A phenylalanine on a β-strand, just ahead of a charged loop, marks the site considered here on the target, a translation elongation factor EFTu-like domain-containing protein. The binder is a 118-residue nanobody.

Target sequence: MAEEKKDLGREVGRITHYFDKIGVAVIELSGELKVGDTIVVTSHEKEFEQKVDSIQVEHQQVQQARPGDAVGLKVSQPVKEGDMAYLKQV

Starting design: EVQLLESGGGEVQPGGSLRLSCAASGFLVSDYFMHWYRQAPGKQREWVSTITYDGYIMYAESVKGRFTISRDNAKNTLYLQMSSLRAEDTAVYYCARSDVLYLDPDVWGQGTLVTVKP

Structure prediction before any mutation:
Amino acid sequence: MAEEKKDLGREVGRITHYFDKIGVAVIELSGELKVGDTIVVTSHEKEFEQKVDSIQVEHQQVQQARPGDAVGLKVSQPVKEGDMAYLKQV
Amino acid sequence: EVQLLESGGGEVQPGGSLRLSCAASGFLVSDYFMHWYRQAPGKQREWVSTITYDGYIMYAESVKGRFTISRDNAKNTLYLQMSSLRAEDTAVYYCARSDVLYLDPDVWGQGTLVTVKP
Repeated sequence: MAEEKKDLGREVGRITHYFDKIGVAVIELSGELKVGDTIVVTSHEKEFEQKVDSIQVEHQQVQQARPGDAVGLKVSQPVKEGDMAYLKQV
Repeated sequence: EVQLLESGGGEVQPGGSLRLSCAASGFLVSDYFMHWYRQAPGKQREWVSTITYDGYIMYAESVKGRFTISRDNAKNTLYLQMSSLRAEDTAVYYCARSDVLYLDPDVWGQGTLVTVKP
């Protein structure tokens, strides 16, 4: 029986905090992320896809962020600490 | 009458410490994102630290390990404990509030000057 692996793309970061009152996730990046990218966020019970409309680093809007940055990002669905984000290819 | 009033600035030698206070009125500091910013002469205002409504704390890389943000909800007051101060920390320090839309602060204090002598 062949196992079907889902290609989520390149790992881009891990959720380290979620502000449920405002729908914002803090993500510690392990890969580069840019405004306009599409990411897949994987949670325990579901995964979802969204476009990156804005990125905050150190409370400033930026057009891209690098590995090692902690970024703030509005997410379309609730997330939890430990959830993973992946950069969806083209 | 939503207001923020900073105090505690002054002159200090390198390696010294200061504690800044920010008294809030017209709202509860525990309901908002509360921030410290600073502006050095001739430079743009820069973010220093944040404490959020749920107690999550963030620091600019340049101040990690040297500055500590805190709040006292009973006194409705935000604090910044600064230690191991350096000449580059010389700035006017501002307290600021942002609502649930984290983007830009909507209330600012008038600032308190911190001078670290060379």

All structures and binding effects are computed predictions, not experimental findings. Numbering is sequential along each chain and follows no antibody scheme. The starting design cannot be placed on the target with confidence.

## Candidate 1

D31T and H35R, both in CDR1, leave the binder's predicted hold neither tighter nor looser. Neither design has a reliable pose, so contacts cannot be compared, and the starting design is kept.

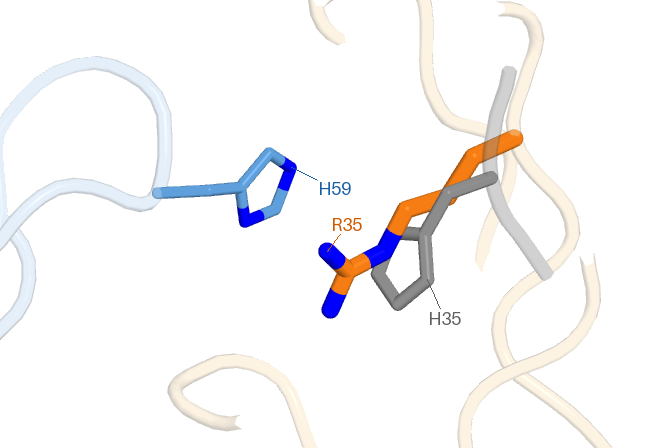
Binder H35R near target H59, with the old side chain in gray, the new one in orange and the target in blue. The close-ups each come from a single predicted structure, whose polar contacts are dashed; the text follows the consensus of the predictions, so the two can differ.

## Candidate 2

Relative to the starting design, L103H in CDR3 lowers predicted affinity. Histidine is more polar than leucine, but with both poses uncertain, no contact accounts for the decline.

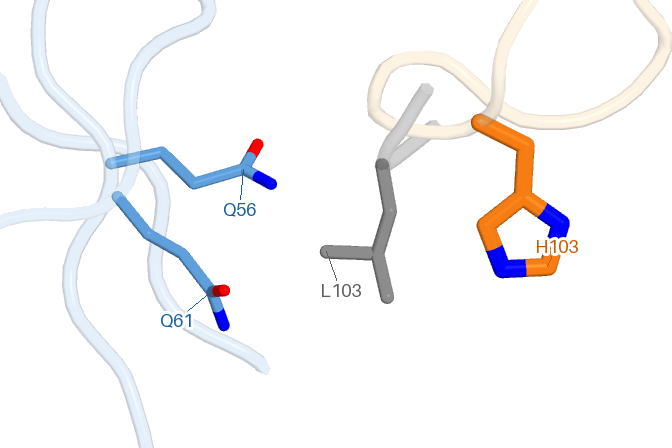
Binder L103H near target Q56 and Q61.

## Candidate 3

Y53D with L103D is predicted to be unfavorable for binding. Carboxylates replace an aromatic ring in CDR2 and an aliphatic chain in CDR3. The binding geometry remains unresolved, and the two effects cannot be separated.

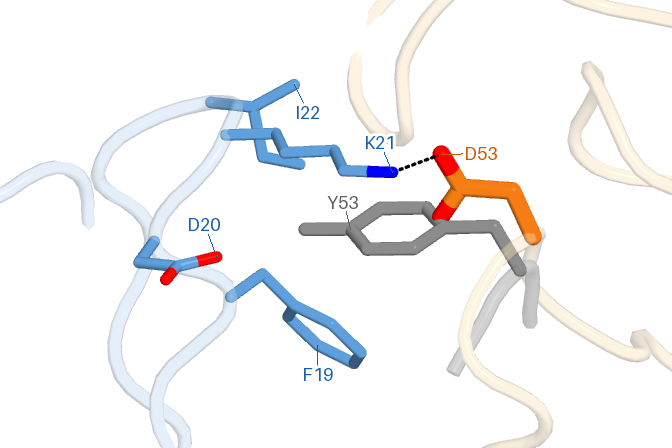
Binder Y53D near target F19, D20, K21 and I22.

## Candidate 4

Should the binder carry H35L and V100D, its affinity is expected to rise. A defined pose emerges, with CDR1 L35 against target H59 and CDR3 D100 against target I22. Leucine may give the histidine ring a better nonpolar support, although either substitution could be responsible. Both are carried forward.

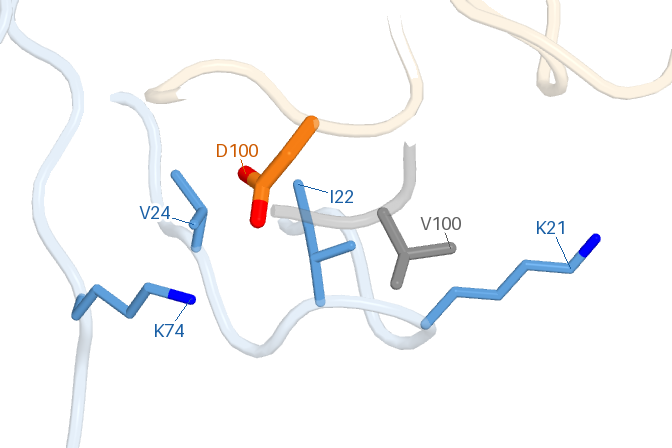
Binder V100D near target K21, I22, V24 and K74.

## Candidate 5

The modelled affinity of the D54Y, L101T variant decreases sharply. In the best design so far, binder D54 hydrogen-bonds to target H17 and touches F19, while binder L101 rests on target H59. The variant has no dependable pose, possibly from losing the carboxylate, the leucine's packing or both.

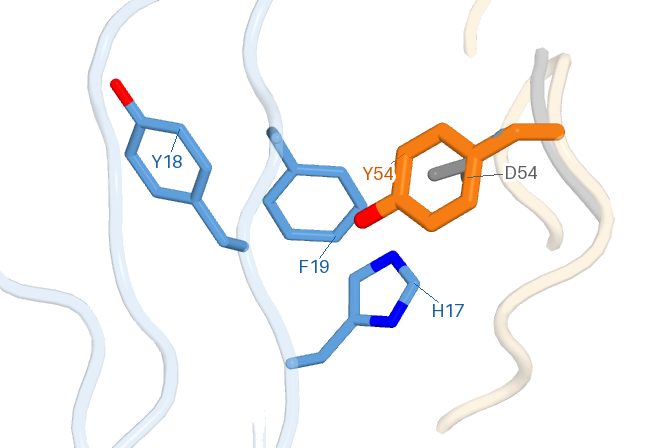
Binder D54Y near target H17, Y18 and F19, with the variant laid onto the earlier design's pose.

## Candidate 6

In silico, affinity declines steeply with D54V and D100Y, and the pose becomes uncertain. Valine cannot reproduce the side-chain hydrogen bond to target H17, and tyrosine adds bulk where binder D100 meets target I22. Two large losses now involve binder D54, though neither isolates it.

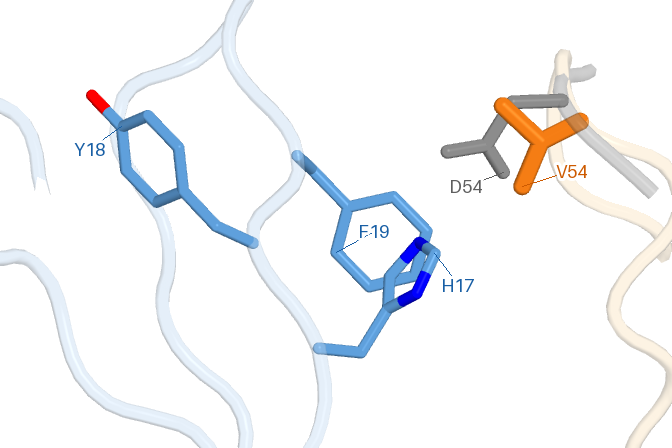
Binder D54V near target H17, Y18 and F19.

## Candidate 7

L35I and T50A loosen the predicted hold. Both original residues contact target H59, and binder T50 also hydrogen-bonds to it. Removing the hydroxyl and shifting the aliphatic branch may unsettle that histidine, but the variant cannot be positioned reliably.

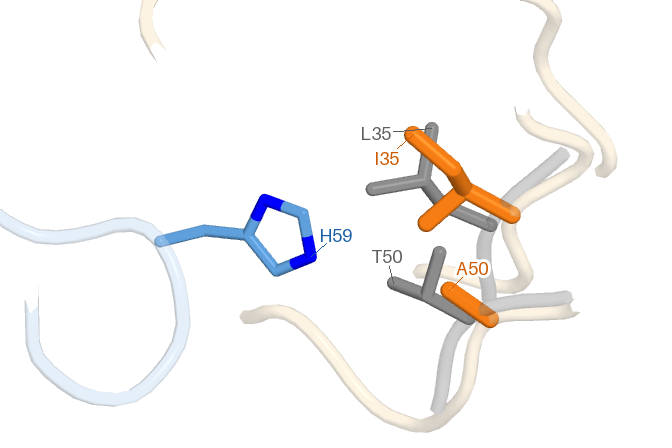
Binder T50A and L35I near target H59.

## Candidate 8

Against the best design so far, T50A with Y56T greatly lowers predicted affinity. The pair removes both the hydroxyl that bonds to target H59 and the ring that covers target H17, F19 and V26. No convincing pose remains, perhaps because two parts of the interface weaken together.

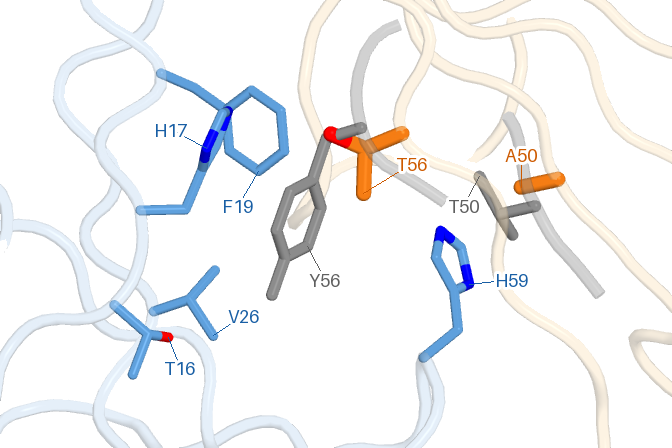
Binder Y56T and T50A near target H17, F19, V26 and H59.

## Candidate 9

The prediction for Y102L is favorable. The CDR3 tyrosine lies against target V24, Q56, L73 and K74 and hydrogen-bonds to the backbone of G72, L73 and K74. Leucine gives up those bonds but keeps the packing, extends it to target G72 and makes a backbone hydrogen bond to target Q56.

Binder L101 also gains contact with target F19 and V24, while binder Y56 loses target V26. The smaller side chain may let CDR3 settle more closely onto this nonpolar surface. Y102L is carried forward.

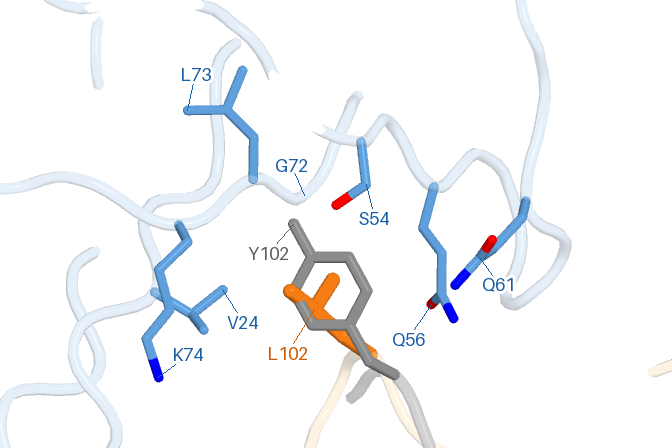
Binder Y102L near target V24, Q56, G72, L73 and K74.

## Candidate 10

With Y56T and M58Y, affinity is expected to fall substantially. Binder T56 still touches target F19 and trades packing against H17 for a hydrogen bond. Binder Y58 reaches target F19, whereas methionine only grazes H59. The new contacts may fail to make up for the lost ring, or the added tyrosine may carry its own cost.

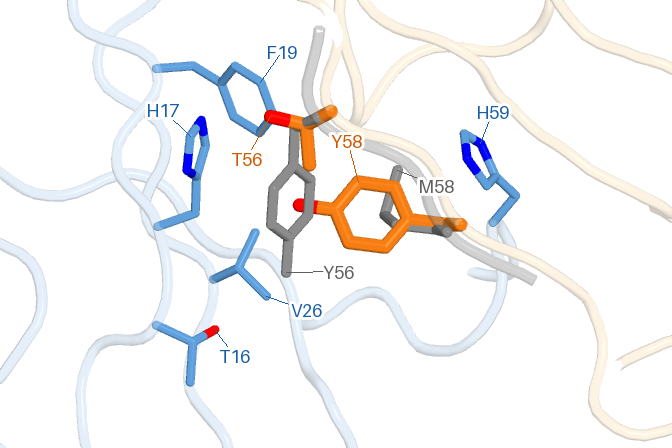
Binder Y56T and M58Y near target H17, F19, V26 and H59.

## Candidate 11

The computed affinity of the D100R, L102W variant decreases. Arginine loses the aspartate's contact with target I22 and finds no stable partner. Tryptophan keeps target V24, Q56 and G72 but exchanges L73 and K74 for F19 and H59, with hydrogen bonds to Q56 and H59. Its bulk may shift CDR3, although the charge reversal could also contribute.

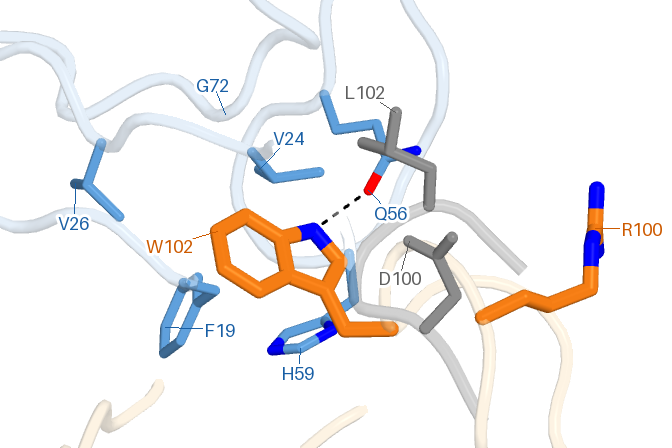
Binder L102W and D100R near target F19, V24, Q56 and H59, with the old binder laid onto the new pose.

## Candidate 12

In silico, Y56S with L102V falls far below the best design so far. Both side chains shrink, plausibly withdrawing from target H17 and F19 on the CDR2 side and from the patch around target V24 on the CDR3 side. No trustworthy pose is available to confirm this.

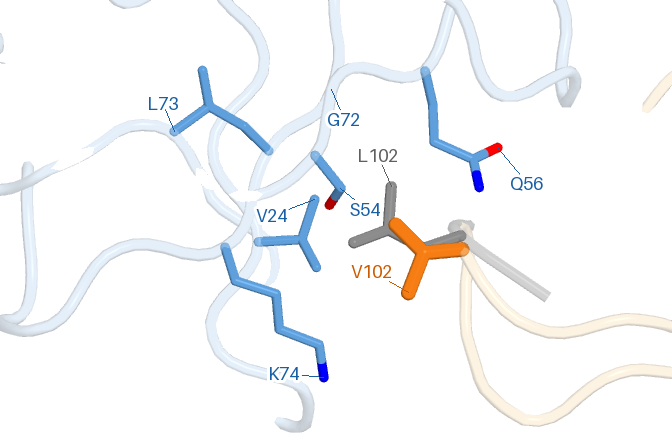
Binder L102V near target V24, Q56, G72, L73 and K74.

## Candidate 13

D31L and Y53K make the predicted hold much looser. Binder D31 only brushes target K21, whereas binder Y53 lies against F19 and K21. The variant's placement is uncertain, but replacing that ring with a positive charge beside a lysine seems the likelier cause.

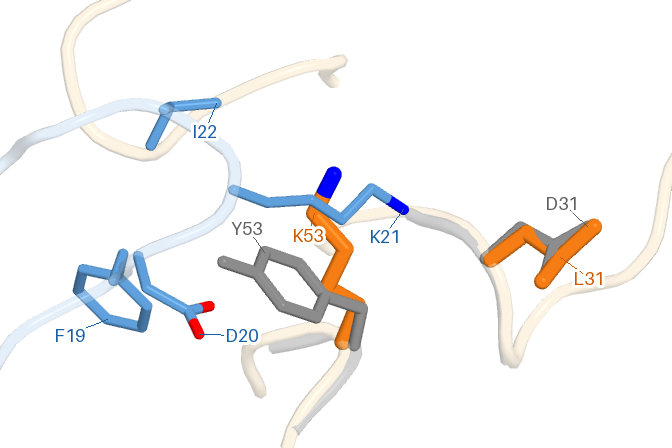
Binder Y53K and D31L near target F19, D20 and K21, with the variant laid onto the earlier design's pose.

## Candidate 14

Y53N with D100A lowers modelled affinity markedly and leaves the pose undefined. Asparagine lacks the broad face that tyrosine presents to target F19 and K21, and alanine has less reach than aspartate toward target I22. Either loss could matter.

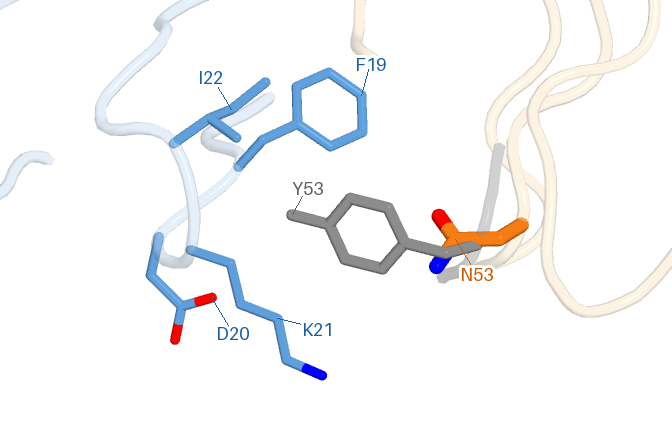
Binder Y53N near target F19, D20, K21 and I22.

## Candidate 15

Y53R alone is predicted to be strongly unfavorable. The binder no longer adopts a clear pose, and here the effect belongs to one position. Tyrosine probably suits the ring of target F19 and the aliphatic stem of K21, whereas arginine is flexible and may be repelled by the lysine.

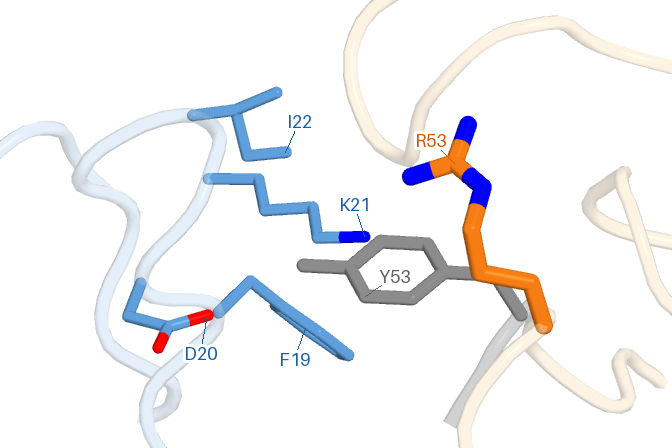
Binder Y53R near target F19, D20, K21 and I22.

## Candidate 16

Should the binder carry D100I, its affinity is expected to fall. Isoleucine still contacts target I22, and binder Y56 regains target V26. However, binder F33 loses target I22, and binder L101 loses target F19 and V24. The branched, nonpolar side chain appears to disturb neighboring packing.

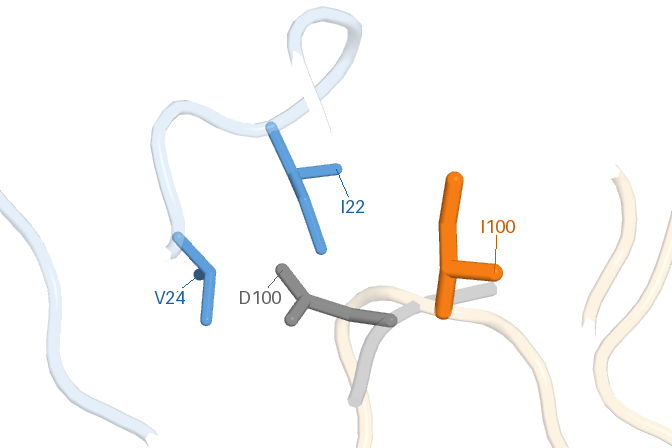
Binder D100I near target I22 and V24.

## Candidate 17

The predicted affinity of the Y56I variant decreases. Isoleucine touches target H17 and F19 just as tyrosine does, so the contacts alone do not explain the result. A flat aromatic face may fit these rings better.

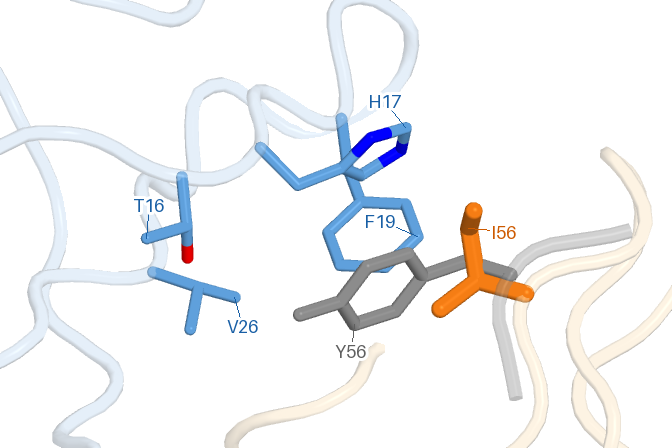
Binder Y56I near target T16, H17, F19 and V26.

## Candidate 18

In silico, affinity declines greatly with F33W and Y53F, and no reliable pose is found. Tryptophan may crowd the space where binder F33 meets target F19 and I22. Phenylalanine retains a ring for target F19 and K21 but lacks the tyrosine hydroxyl. Neither effect is isolated.

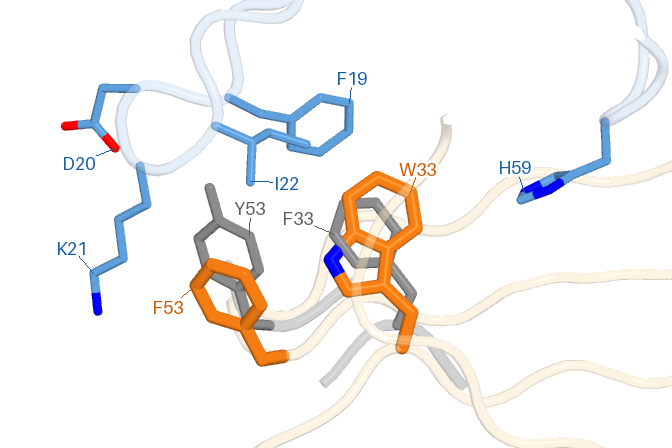
Binder F33W and Y53F near target F19, D20, K21, I22 and H59.

## Candidate 19

T52A and S98T make the predicted hold much tighter. Binder position 52 touches target F19 before and after, while position 98 has no lasting target contact in either form. Binder Y53 gains hydrogen bonds to the side chain and backbone of target D20, although binder L101 and L102 lose target V24 and L73, respectively.

Alanine may give CDR2 room to settle around target F19, and threonine may influence the base of CDR3, but neither can be credited alone. Both are carried forward.

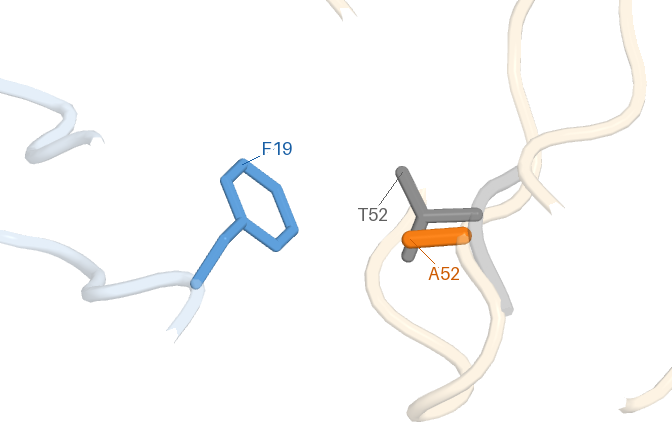
Binder T52A near target F19.

## Final design

Candidate 19 is the best overall. It carries H35L, T52A, S98T, V100D and Y102L, and is predicted to bind far better than the starting design, with a confidently modelled interface.

Final sequence: EVQLLESGGGEVQPGGSLRLSCAASGFLVSDYFMLWYRQAPGKQREWVSTIAYDGYIMYAESVKGRFTISRDNAKNTLYLQMSSLRAEDTAVYYCARTDDLLLDPDVWGQGTLVTVKP

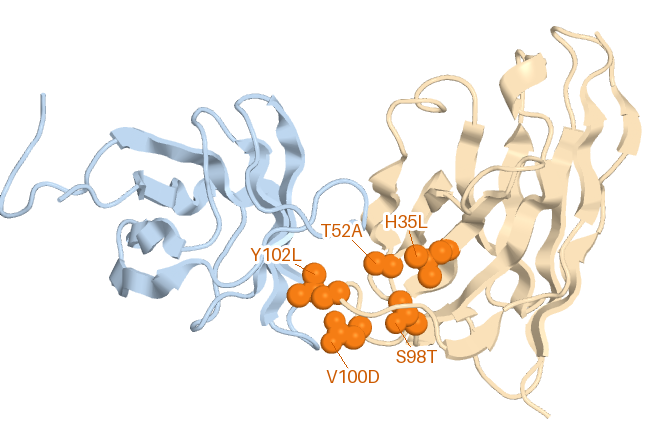
The final complex, with the target in pale blue, the binder in pale orange and side chains that differ from the start as orange spheres.

## What the predictions favor

The predictions favor a binder that surrounds target F19, here with F33, A52, Y53, D54, Y56 and L101. Single substitutions support tyrosine over arginine at binder position 53, where it also hydrogen-bonds to the target's D20–K21 loop, and over isoleucine at 56, against target H17. Paired substitutions suggest, less firmly, a small residue at 52 and aspartate at 54 as a hydrogen-bond partner for target H17.

In CDR3, leucine is preferred to tyrosine at 102, against target V24, Q56 and K74, and aspartate to isoleucine at 100. Target H59 is held by a hydrogen bond from binder T50 and packing from W47 and L101. Binder E61 makes a backbone hydrogen bond to target E58 but also brings like charges together, with untested effect.

The predictions argue against positive charge at binder position 53 and small side chains at 56, and tentatively against tryptophan at 33 or 102. Fit appears to matter more at this site than added bulk or hydrophobicity.